# A nanobody against the YurZ helical surface

The surface covered by this nanobody was formed by two helical stretches of YurZ, an alkylhydroperoxidase/carboxymuconolactone decarboxylase family protein, together with a short loop and the end of the chain. All structures and binding effects described here were computed, and experiments would be needed to confirm them.

Target sequence: MKVHCKDAIWNRPGLDRRTRSFLNLAMISALNRPHELKLHIRGAINNGLSKKEIQEVFLQVCIYCGVPAAIESFRIAREVFEEIAQNG

Starting nanobody: EVQLVESGGGLVQPGGSLRLSCAASGRTFILAQMAWFRQAPGQEREFVAGIHLLIEITLYADSVRGRFTNSRDNSKNTLYLQMNSLRAEDTAVYYCAAGTPRGSRRIRKPDGYAYWGQGTLVTVSS

Numbering is sequential along each chain, with no antibody scheme. At the start, the nanobody's CDR2 lay against target I45, G48 to K51, F81, I84 and A85, while CDR3 reached R42, N46, G48, I84 to Q86 and G88. Each design made one change to the parent sequence, the best design up to that point.

## R108I

Binder R108, in CDR3, hydrogen-bonded to the backbone of target A85 and Q86, packed against G88 and paired with it backbone to backbone. With isoleucine here, the design was predicted to bind far worse. No reliable binding arrangement emerged, probably because a short hydrocarbon side chain cannot donate hydrogen bonds to the carbonyls at the helix end.

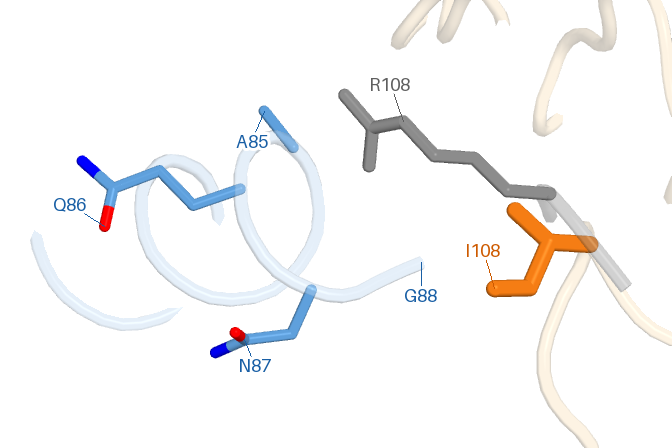
R108I near target A85, Q86, N87 and G88, with the old side chain gray, the new one orange and target residues blue. Only one of the repeated predictions is pictured each time, with dashes for its possible hydrogen bonds; the discussion ignores those that don't recur across predictions.

## S104A

Binder S104, also in CDR3, only grazed target I45 and I84. Alanine was predicted to improve binding, and the change was kept. A104 brushed the same residues and N46, and binder I107 gained packing on G88, although binder I55 and I57 lost contact with I45 and I84, respectively. A methyl group may suit these nonpolar neighbors better than a hydroxyl.

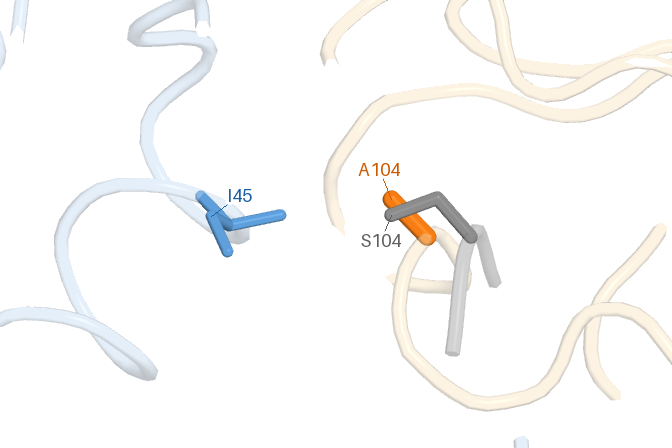
S104A beside target I45.

## I107V

Binder I107 rested on target G88. Predicted affinity was higher with valine, which joined S104A in the parent sequence. V107 packed on both I84 and G88, while binder R108 gave up its hydrogen bond to Q86. The shorter side chain perhaps let the loop settle closer to the helix.

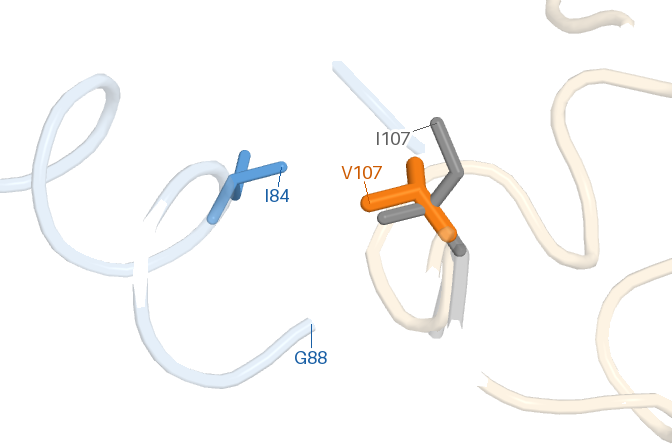
I107V with target I84 and G88.

## P101V

Binder P101, in CDR3, packed on target N46 and G48, and its backbone hydrogen-bonded to N46. The valine design ranked far lower. V101 kept the packing but not the hydrogen bond, and binder R105 lost contact with R42 and I84. Proline's ring may have held CDR3 in shape.

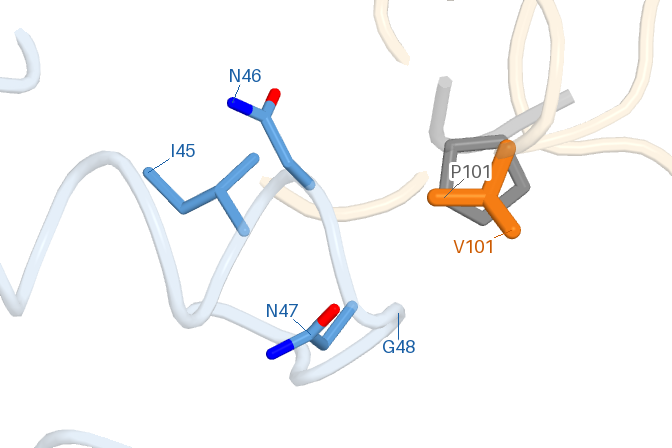
P101V against target I45, N46, N47 and G48.

## R106K

Binder R106 made only glancing contact with target G88. Lysine reduced predicted binding. It touched G88 just as lightly, but binder V107 lost its packing on I84 and G88, and binder R105 its packing on N46. Since the charge was conserved, arginine's particular shape or hydrogen bonding may have supported the loop.

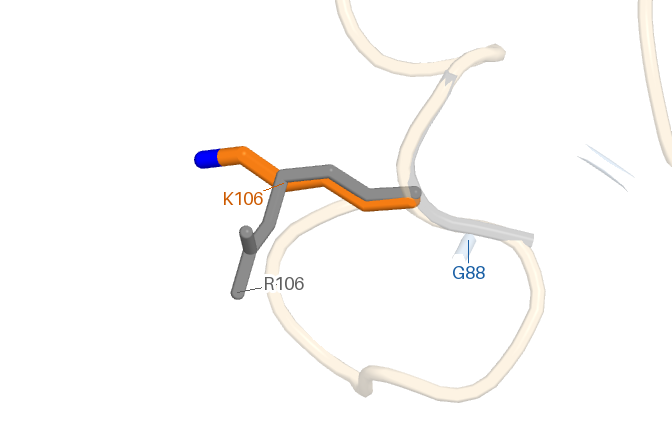
R106K near target G88.

## R108F

In the parent sequence, binder R108 still bonded to the backbones of target A85 and G88 and packed on G88. Phenylalanine was predicted to impair binding severely. As with isoleucine, the complex could not be modelled with confidence, suggesting that bulk was no substitute for side-chain hydrogen bonds.

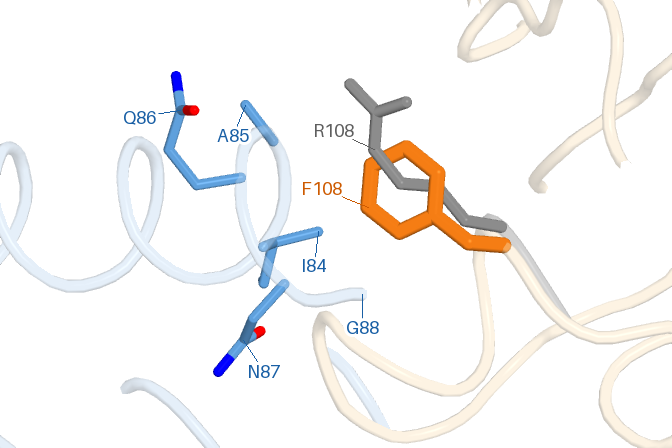
R108F laid onto the earlier design's pose, beside target I84 through G88.

## R106L

Leucine was next placed at binder position 106, where arginine skimmed target G88. Predicted affinity was much lower. L106 also skimmed G88, but binder P101 lost its hydrogen bond to N46 and binder V107 its packing on I84. Direct contacts at 106 explained neither this result nor lysine's, so an indirect effect on the loop seemed likely.

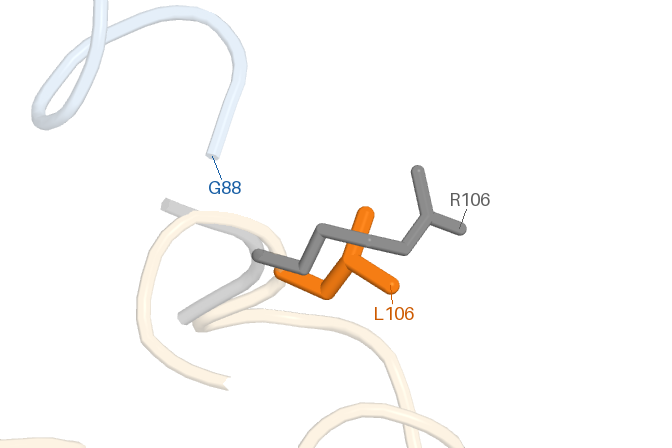
R106L near target G88.

## P101M

Methionine replaced binder P101, which lay on target N46 and G48 with a backbone hydrogen bond to N46. This design was predicted to bind much worse. Its placement on the target was uncertain, consistent with a flexible residue failing to reproduce proline's constraint.

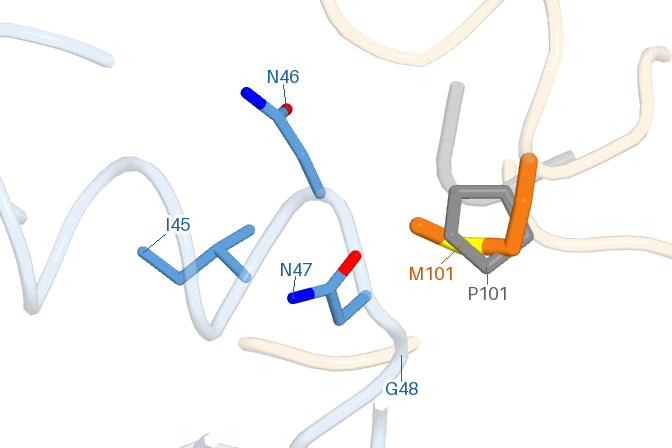
P101M beside target I45, N46, N47 and G48.

## A104L

Binder A104 lightly touched target I45, N46 and I84. Enlarging it to leucine sharply reduced predicted binding. The model gave no dependable pose, perhaps because there was room for a methyl group and little more.

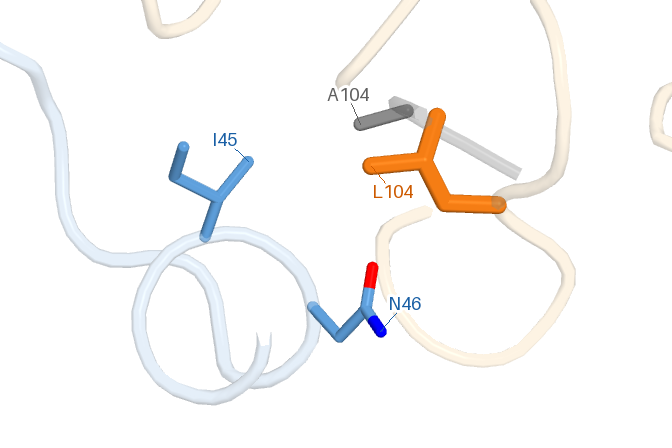
A104L with target I45 and N46.

## P101T

Threonine was tried in place of binder P101 and its contacts with target N46 and G48. The design ranked far below the parent sequence. T101 hydrogen-bonded to the N46 backbone and packed on N46, but no longer on G48. Branched, flexible and polar replacements had all fared poorly, pointing to proline's geometry as the useful feature.

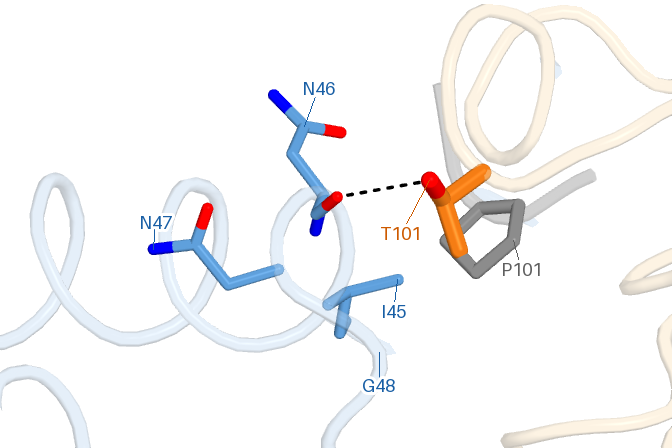
P101T against target I45, N46, N47 and G48.

## R105Y

Binder R105 packed on target R42, N46 and I84 and hydrogen-bonded to N46, with its positive charge close to that of R42. Predicted affinity was far lower with tyrosine. The ring spread across R42, I45, N46, V80 and I84, but the hydrogen bonds from binder positions 105 and 101 to N46 disappeared, as did binder V107's packing. The bulky ring probably displaced the loop, outweighing any relief of charge repulsion.

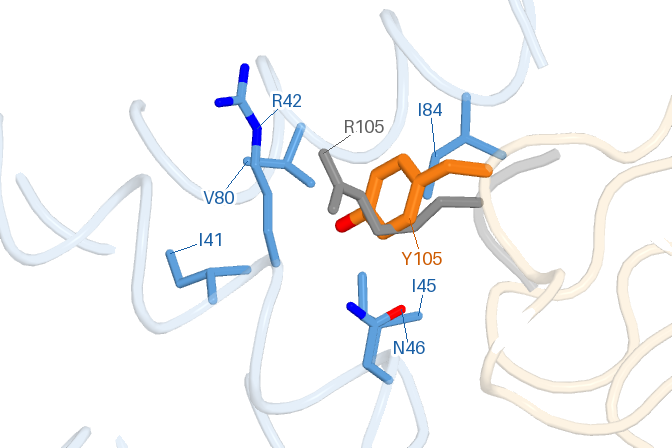
R105Y among target I41, R42, I45, N46, V80 and I84.

## V107L

Binder V107 sat against target I84 and G88. Leucine was predicted to impair binding greatly. L107 retained only G88, while binder P101 lost its bond to N46 and binder R105 left R42. Given the earlier isoleucine comparison, this site appeared to prefer a compact side chain branched near the backbone.

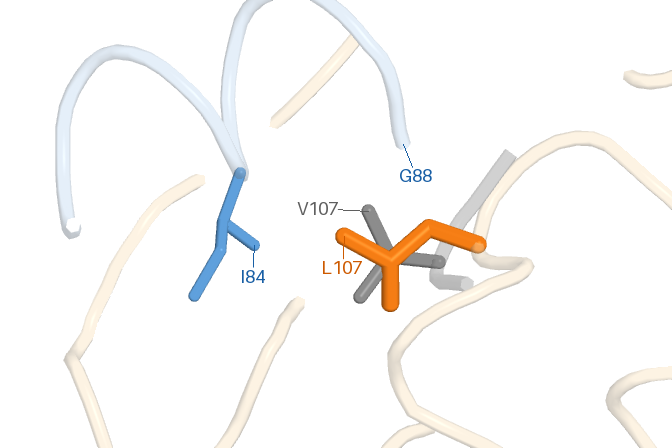
V107L with target I84 and G88.

## R105N

Asparagine replaced binder R105, which bonded to target N46, packed on I84 and lay against the like-charged R42. Predicted binding was improved, and the change entered the parent sequence. N105 hydrogen-bonded to R42, including its backbone, and to N46. Binder K109 gained bonds to the N87 and G88 backbone, although binder P101 lost its bond to N46 and binder V107 its packing on G88. Tyrosine had also removed the charge, so the gain probably depended on the amide's small size and hydrogen bonding as well.

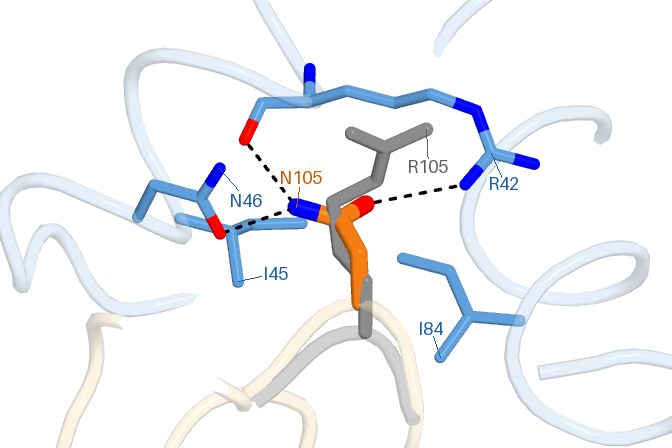
N105 replacing R105 (R105N) beside target R42, I45, N46 and I84.

## L31I

Binder L31, in CDR1, had no consistent contact with the target. Isoleucine left predicted binding essentially unchanged and was not carried forward. I31 likewise made no steady contact, which probably explained the indifference.

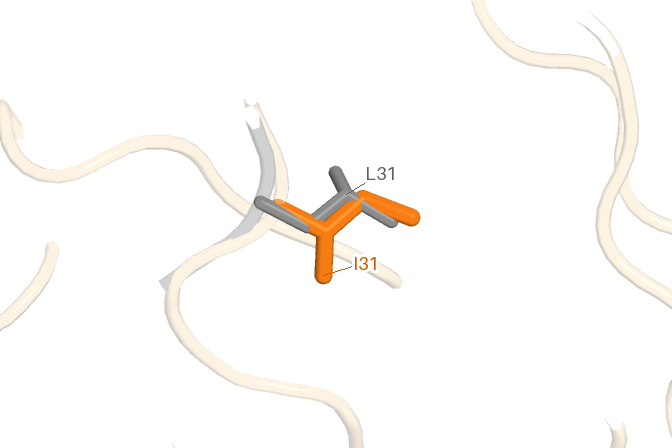
L31I, with no target residue close enough to be drawn.

## L59G

Binder L59, in CDR2, packed on target A85. The glycine design ranked much lower. That contact vanished, along with a salt bridge from binder E56 to target K52 and binder K109's bonds to N87 and G88. Losing the nonpolar side chain, and freeing the backbone, may have loosened the wider interface.

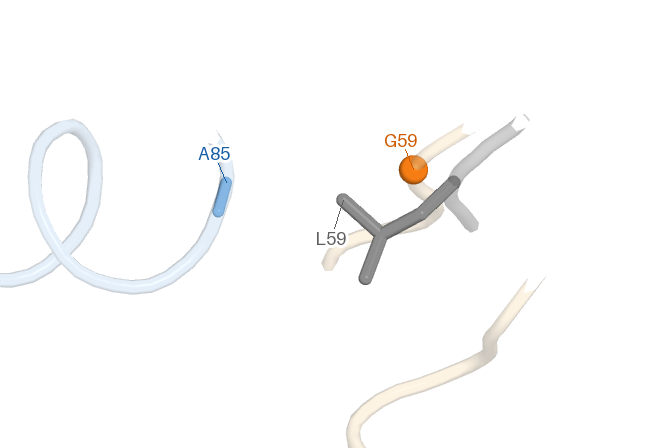
L59G opposite target A85.

## A104S

This change restored serine at binder position 104, where alanine brushed target I45, N46 and I84. Predicted binding was greatly reduced. Serine grazed the same residues, but the binder lost the contacts from E56 to K52, V107 to I84 and K109 to N87, and its R102 came near the like-charged target R17. The local contacts did not explain so large an effect, though its direction agreed with S104A.

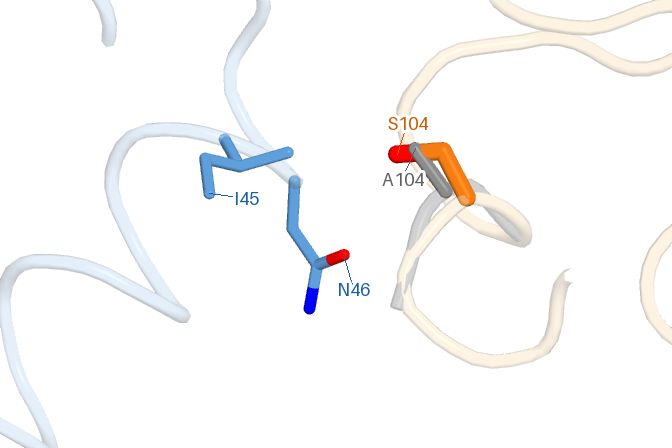
A104S beside target I45 and N46.

## R102P

Binder R102, in CDR3, scarcely met target N46. With proline, the design was predicted to bind far worse. P102 remained marginal to N46, and binder A104 and N105 gained contacts with I45 and N46, respectively, but the E56 salt bridge and K109 hydrogen bonds were lost. A second consecutive proline may have forced the loop into a less suitable shape.

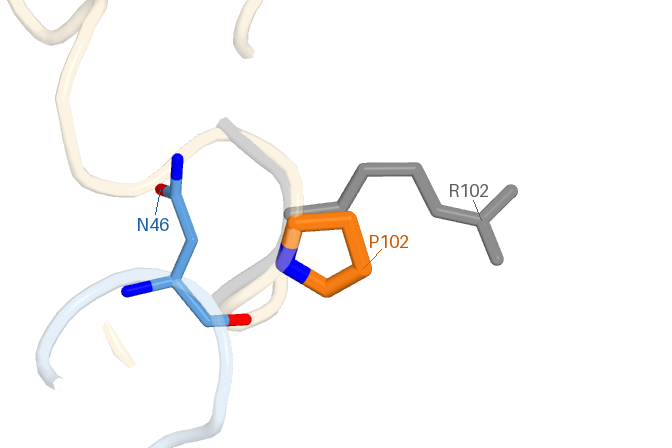
R102P near target N46.

## What the predictions favored

The best design combined S104A, I107V and R105N. It was predicted to bind far better than the starting nanobody, with a confidently modelled interface.

Best sequence: EVQLVESGGGLVQPGGSLRLSCAASGRTFILAQMAWFRQAPGQEREFVAGIHLLIEITLYADSVRGRFTNSRDNSKNTLYLQMNSLRAEDTAVYYCAAGTPRGANRVRKPDGYAYWGQGTLVTVSS

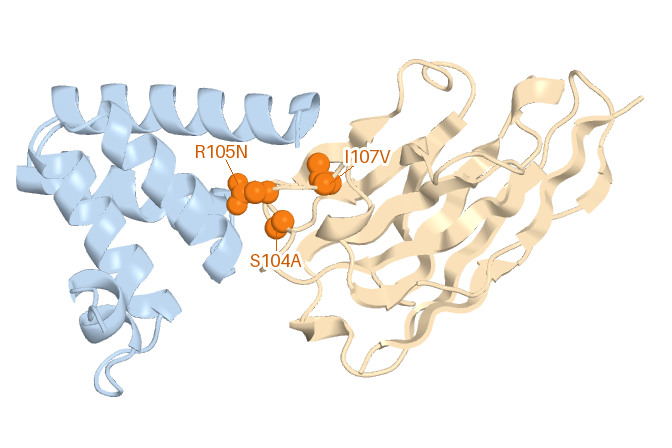
The whole final complex, with the target pale blue, the binder pale orange and side chains that differ from the start as orange spheres.

The predictions favored nonpolar CDR2 side chains on the target's hydrophobic patch. Binder L54 and I55 covered I45, with I55 also reaching F81 and I84, and binder I57 and L59 covered A85. Alongside them, binder L54 paired with the K51 backbone and binder E56 formed a salt bridge with K52. Of these positions only 59 was varied, and it did much better with leucine than with glycine.

In CDR3, the predictions favored a compact fit: proline at 101 against target N46 and G48, alanine at 104, asparagine at 105 bonding to R42 and N46, and valine at 107 on I84. The backbone at the target's C-terminal end was met by the hydrogen-bond donors of binder R108 and K109. Arginine was also preferred at 102 and 106 over the replacements tried, despite little direct contact.

The changes to avoid, by these predictions, were bulky residues at 104, 105 or 107, serine at 104, hydrophobic replacements for R108, and removing the proline at 101 or adding one at 102.